# Editing a nanobody against a GntR-type domain

The target is an HTH gntR-type domain-containing protein from Micromonosporaceae.

Target sequence: MPIEPHLDRVLRLIRENIAAGTWPPGHKLPTHRQLAEEYGVGMTTIRQAVLLLRTTGELNGHQGVGVFVPDKG

Starting nanobody (VHH), numbered sequentially along the chain: ELQLVESGGGLVQAGGSLTVSCAASGFTISNYNMGWSRQAPGKERELVAAIRSSGRTLYADTVKGRFTISRDNAKNTLYLQMNSLKPEDTAMYYCAKHEPRGGPAYFYWGQGTQVTVSG

All structures and binding outcomes here are computed predictions, not measurements.

## 1. G102I and A105I

In the binder's CDR3, Gly102 grazes target Arg15 and Ala105 rests on target Leu52. When both become isoleucine, the modeled complex is greatly stabilized, and this mutant becomes the incumbent, the design that subsequent edits build on.

Ile105 lies against target Leu11, while Ile102 finds no lasting partner. Binder Phe107 replaces Tyr106 on target Leu52, and packing on target Thr55 passes from binder Asn33 to Leu58. The larger hydrophobic side chain at 105 plausibly helps, though neither edit is tested alone.

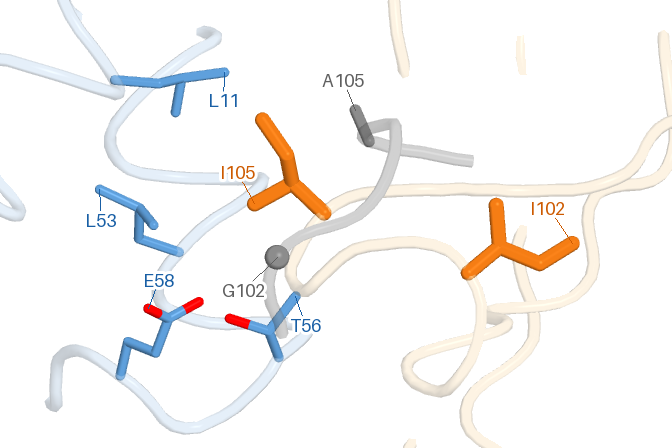
A105I and G102I near target Leu11 and Leu53, with the old binder overlaid on the new pose (old side chains gray, new orange, target residues blue). Only one of the repeated predictions is pictured each time, with dashes for its possible hydrogen bonds; some don't hold up in repeat predictions, and the text doesn't count them.

## 2. N33M, R52H and Y59V

Binder Asn33 in CDR1 and Arg52 in CDR2 both hydrogen-bond to the backbone of target Thr55. Tyr59 in CDR2 brushes target Leu51. For predicted binding, these edits are highly detrimental.

The mutant cannot be placed reliably on the target. Losing the backbone bonds is a reasonable suspicion, since methionine has no side-chain donor and histidine lacks arginine's reach.

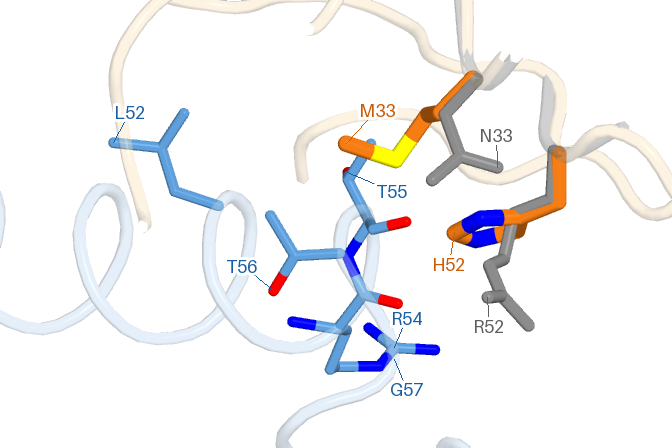
R52H and N33M overlaid on the earlier pose, near target Arg54, Thr55 and Thr56.

## 3. F107M

Phe107 in CDR3 sets its ring against target Leu52. Per the model, binding after F107M falls far below the incumbent's.

Met107 keeps no steady hold on the target. In this particular background, a flexible chain may settle against the leucine less readily than a rigid ring.

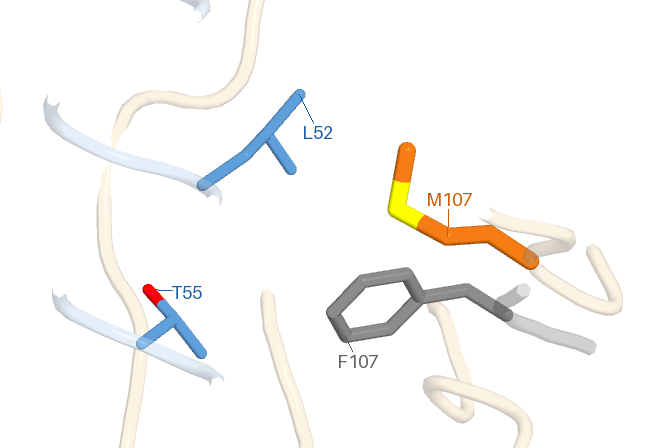
F107M beside target Leu52 and Thr55.

## 4. R52L, R56N and I105Y

Binder Arg52 bonds to the backbone of target Thr55, and Ile105 touches target Leu11. Arg56 in CDR2 bonds to the backbone of target Gly61 but sits near the like-charged target Arg54. The sequence containing these edits is predicted to bind more loosely.

Tyr105 spreads over target Ile3, Leu11 and Arg15 and hydrogen-bonds to target Asp8. The binder's new Leu52 and framework Leu47 pack against target Thr55, while Asn56 makes no stable contact. The lost backbone bonds may outweigh the added packing.

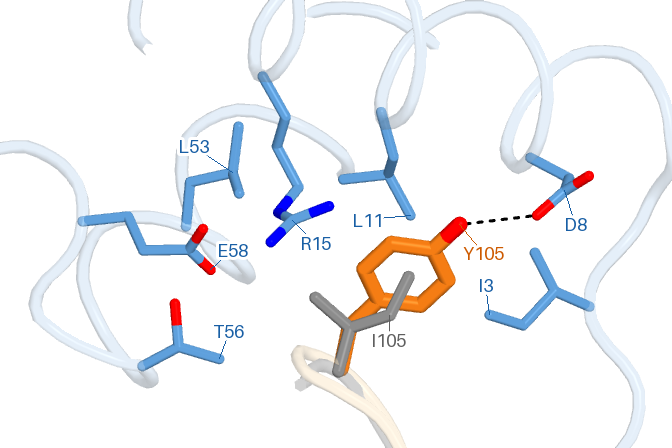
I105Y among target Ile3, Asp8, Leu11 and Arg15.

## 5. R56S, H98G and I105A

These edits shorten binder Arg56, near target Arg54 and Gly61; His98 in CDR3, on target Thr56; and Ile105, on target Leu11. They are expected to make the nanobody a much looser binder than the incumbent.

No dependable pose emerges. Trimming three contacting side chains probably removes too much interface, but their shares cannot be separated.

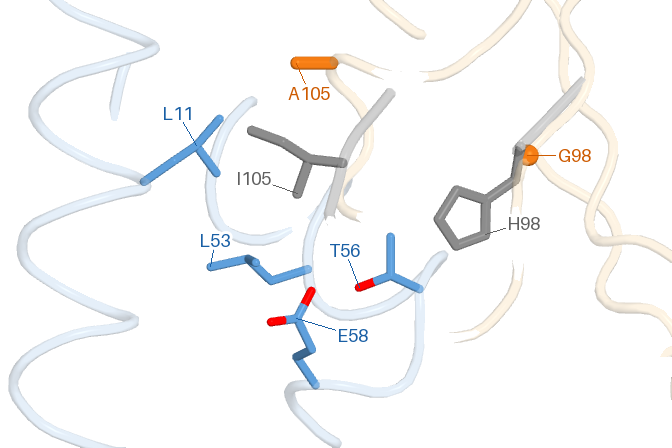
I105A and H98G overlaid on the earlier pose, near target Leu11 and Thr56.

## 6. N33G, P104N and F107Y

Binder Asn33 bonds to the backbone of target Thr55. In CDR3, Pro104 leans on target Arg15 and Phe107 on target Leu52. When the edits are modeled, the complex is severely destabilized.

The binder's placement is too uncertain to reveal contacts. Removing a hydrogen-bonding amide and making two packing residues more polar could each contribute.

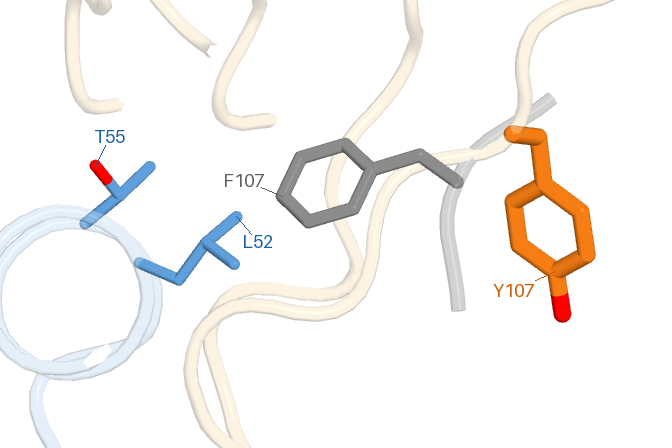
F107Y overlaid on the earlier pose, beside target Leu52 and Thr55.

## 7. P104L

Here binder Pro104, which rests against target Arg15, changes alone. For predicted binding, P104L is detrimental.

Although larger, Leu104 only skims that arginine. Proline restricts the backbone, so it may hold CDR3 in a shape that suits the target helix.

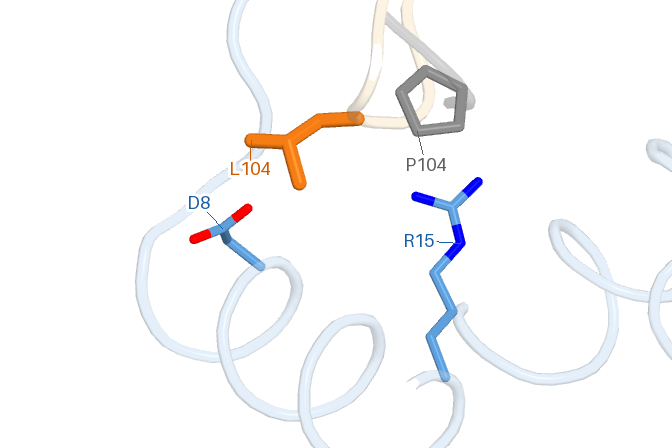
P104L near target Asp8 and Arg15, with the old binder overlaid on the new pose.

## 8. A50T and P104V

Ala50 in CDR2 sits against target Thr55, and binder Pro104 against target Arg15. Per the model, binding after these edits moves sharply downward.

Thr50 adds a hydrogen bond to target Thr55, the backbones of binder Gly103 and Val104 bond to target Arg15, and framework Glu44 meets target Glu4. These gains do not explain the result. Losing the proline or fitting in branched side chains might carry a conformational cost.

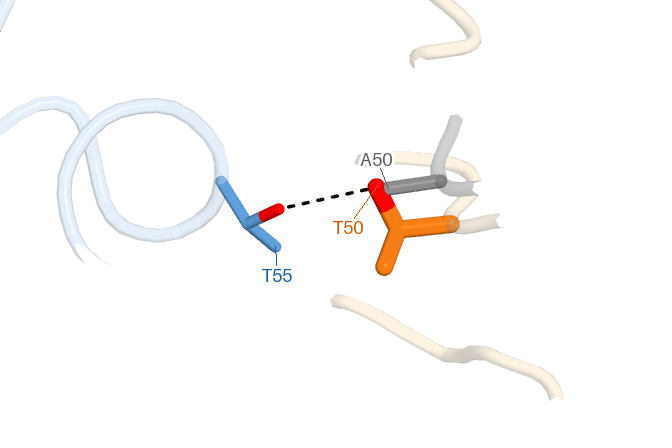
A50T beside target Thr55.

## 9. R52K

Binder Arg52 donates a hydrogen bond to the backbone of target Thr55, and this edit preserves its charge. The sequence containing R52K is predicted to bind more loosely.

Lys52 bonds to the backbone of target Arg54 instead. Positive charge alone seems insufficient, so the reach and geometry of arginine's guanidinium group probably matter.

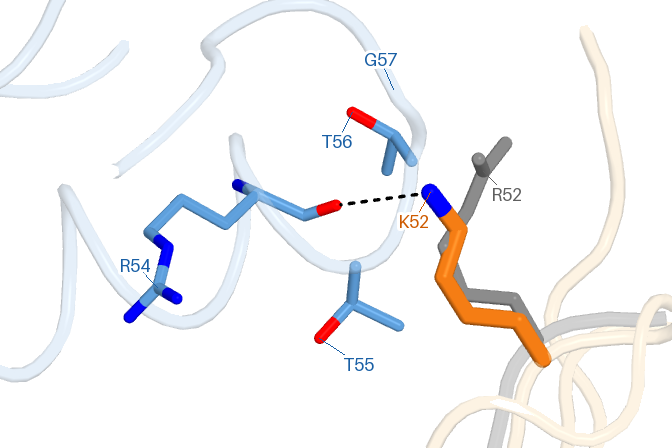
R52K near target Arg54 and Thr55.

## 10. L58Y and Y59F

In CDR2, Leu58 lies across target Arg54 and Thr55, while Tyr59 just reaches target Leu51. These edits are expected to give a far looser binder than the incumbent.

The model finds no convincing arrangement. Since Y59F only removes a hydroxyl at a marginal contact, crowding by Tyr58 is the likelier, though unproven, cause.

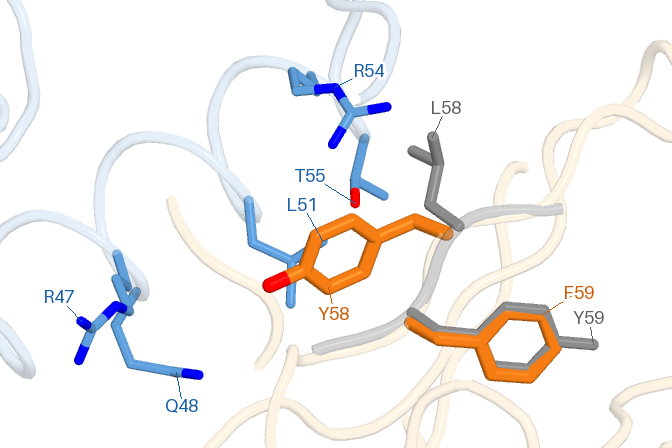
L58Y and Y59F overlaid on the earlier pose, near target Leu51, Arg54 and Thr55.

## 11. L58Y, Y59W and H98N

The same CDR2 pair, facing target Leu51, Arg54 and Thr55, changes along with binder His98, which touches target Thr56. When this mutant is modeled, the complex is strongly destabilized.

Again the pose is unreliable. L58Y is shared with mutant 10, but the bulky tryptophan or shortened residue 98 could also be responsible.

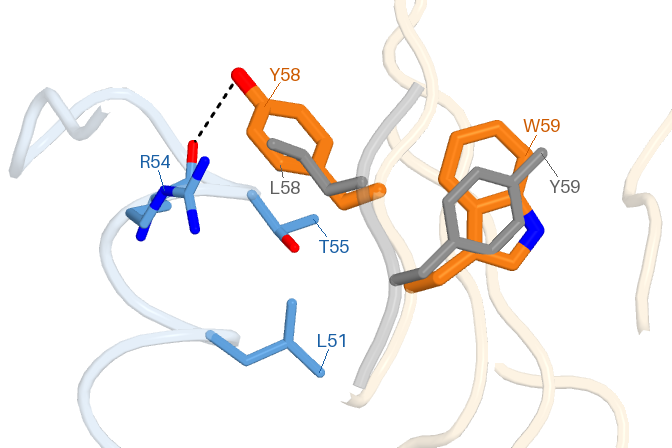
L58Y and Y59W near target Leu51, Arg54 and Thr55.

## 12. A50F, R56K and L58D

Binder Ala50 and Leu58 both contact target Thr55, and binder Arg56 and Leu58 neighbor target Arg54. For computed binding, the combination is very detrimental.

There is no trustworthy pose to inspect. Phenylalanine may not fit alanine's space, and aspartate gives up leucine's nonpolar surface, whatever attraction it might offer the target's arginine.

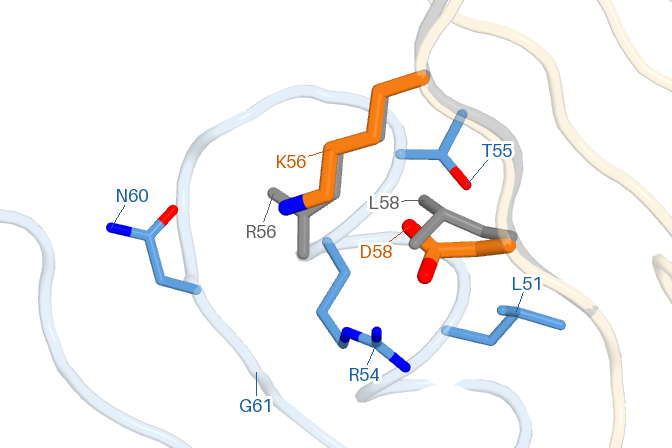
L58D and R56K overlaid on the earlier pose, near target Arg54, Thr55 and Gly61.

## 13. H98F

Binder His98 packs against target Thr56. Per the model, binding after H98F moves upward, and this mutant becomes the incumbent.

Phe98 covers target Leu52 and Thr55 as well as Thr56. Binder Leu58 shifts from target Thr55 to Leu51, and the backbone of binder Gly103 bonds to target Arg15. This single edit earns the credit, probably because a nonpolar ring suits the leucine and the threonine methyl groups better than a polar imidazole does.

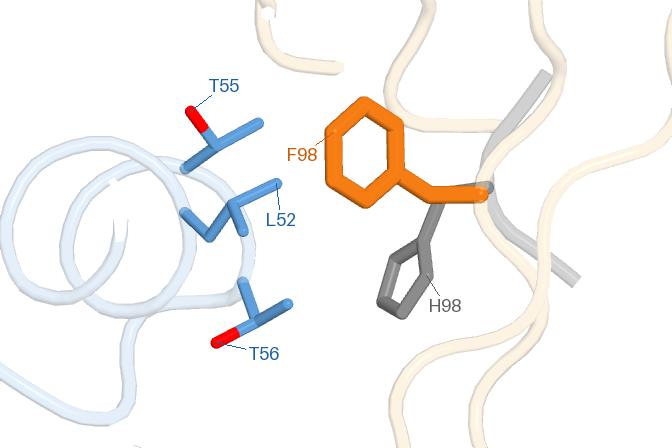
H98F with target Leu52, Thr55 and Thr56.

## 14. R56S and L58F

Binder Arg56 remains close to target Arg54, and Leu58 now touches target Leu51 and Arg54. The sequence containing both edits is predicted to bind much more loosely.

Ser56 has no steady partner, and Phe58 trades target Leu51 for Thr55. Binder Arg52 gains a bond to the backbone of target Arg54, and Phe107 reaches target Ile3. The contacts hardly explain so large a drop, though an aromatic ring at 58 may fit poorly.

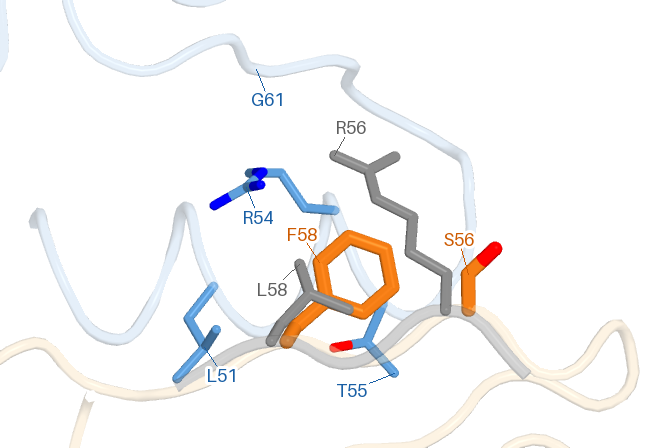
L58F and R56S near target Leu51, Arg54 and Thr55.

## 15. L58Y and I105A

Binder Leu58 contacts target Leu51 and Arg54, while Ile105 now spans target Leu11 and Leu52. The edits are expected to make the nanobody far looser in its binding than the incumbent.

No pose is well supported. I105A reverses part of mutant 1 and L58Y adds bulk, so both hydrophobic patches may suffer.

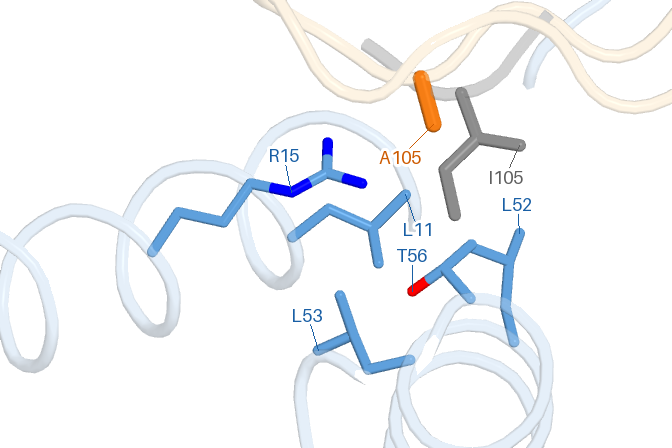
I105A near target Leu11, Arg15 and Leu52.

## 16. F107I

Binder Phe107 still rests on target Leu52. When F107I is modeled, the complex's stability is essentially unaffected, and the incumbent stays.

Ile107 only grazes that leucine, and binder Leu58 slides from target Leu51 to Thr55. With binder Phe98 also covering target Leu52, the ring at 107 may matter less than it does in mutant 3.

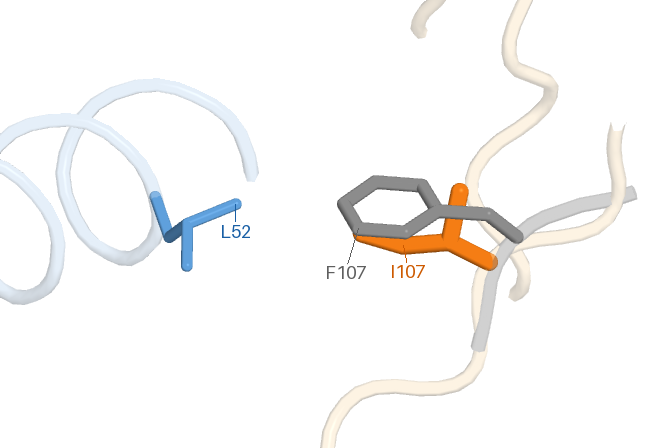
F107I beside target Leu52.

## 17. L58Y and F98Y

Tyrosines replace binder Leu58, on target Leu51 and Arg54, and binder Phe98, on target Leu52, Thr55 and Thr56. For predicted binding, the pair is highly detrimental.

The binder's position is unresolved. Burying a hydroxyl at 98 could be costly, but every mutant with L58Y fares badly, so F98Y cannot be judged separately.

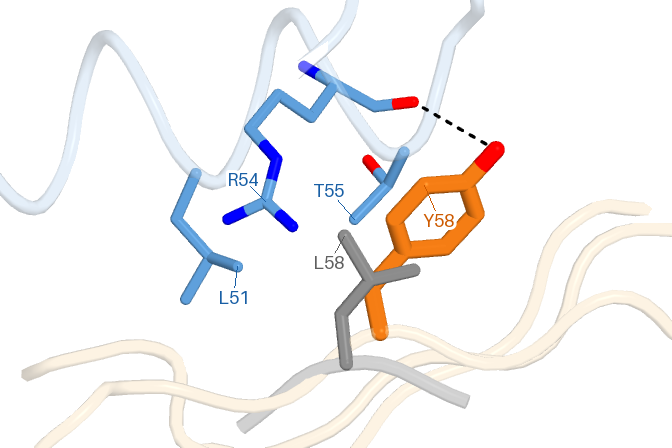
L58Y near target Leu51, Arg54 and Thr55.

## 18. Y59H and F107M

Binder Tyr59 lightly touches target Leu51, and Phe107 lies on target Leu52. Per the model, binding moves neither appreciably up nor down, so the incumbent is kept.

His59 remains marginal and Met107 packs against target Leu52, although binder Phe98 loses target Thr56. Compare mutant 3, where F107M is very costly. Phe98 may now compensate, though a contribution from Y59H cannot be excluded.

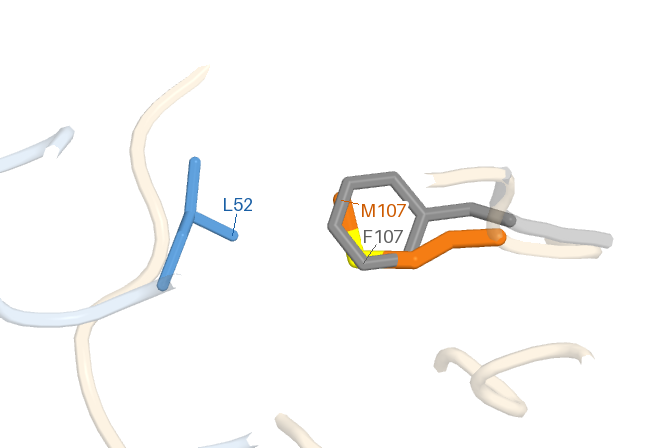
F107M beside target Leu52.

## 19. A50S, R56E and G103W

Binder Ala50 touches target Thr55, Arg56 sits near the positive target Arg54, and Gly103 in CDR3 bonds through its backbone to target Arg15. The sequence containing these edits is predicted to bind more tightly and becomes the incumbent.

Trp103 lies across target Leu11, Arg12 and Arg15. Ser50 keeps its packing and adds a hydrogen bond to target Thr55, while binder Leu58 moves there from target Leu51. Glu56 has no lasting contact but may relieve charge repulsion. Any of the three edits could contribute.

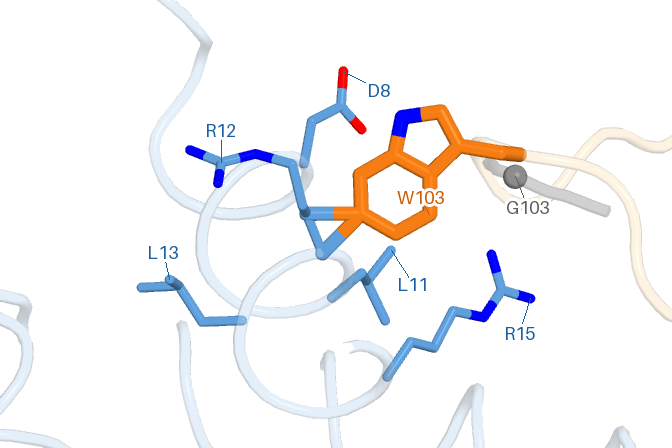
G103W with target Leu11, Arg12 and Arg15.

## What this target wants

Mutant 19 is the overall best, predicted to bind far better than the start, with moderate confidence in its interface. It carries A50S, R56E, H98F, G102I, G103W and A105I.

Final sequence: ELQLVESGGGLVQAGGSLTVSCAASGFTISNYNMGWSRQAPGKERELVASIRSSGETLYADTVKGRFTISRDNAKNTLYLQMNSLKPEDTAMYYCAKFEPRIWPIYFYWGQGTQVTVSG

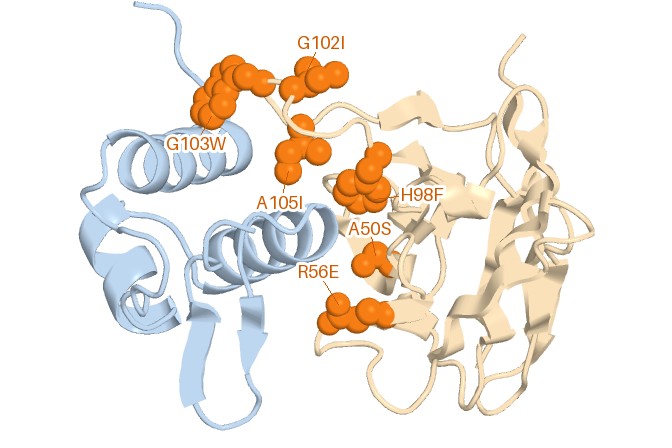
The whole final complex, with the target pale blue, the binder pale orange and side chains that differ from the start as orange spheres.

The predictions favor hydrophobic coverage of two helical stretches of the target. Binder Phe98, Leu58 and framework Leu47 cover the stretch from target Leu51 to Thr56, while binder Trp103 and Ile105 cover the one around target Leu11 and Arg15. Among the retained edits, only the nonpolar ring at 98 is tested alone.

They also favor precisely placed polar groups. Binder Asn33 and Arg52 bond to the backbone of target Thr55, and the small Ser50 bonds to the same residue. In the framework, the backbone of Leu47 bonds to target Gln48, and Asp61 forms a salt bridge with target Arg47.

The predictions argue against replacing binder Arg52, even with lysine, or Pro104. Aromatics or aspartate at binder position 58 also look best avoided, although they always arrive with other edits. Position 107 appears to accept other hydrophobic side chains once Phe98 is present, so its tolerance should be judged in context.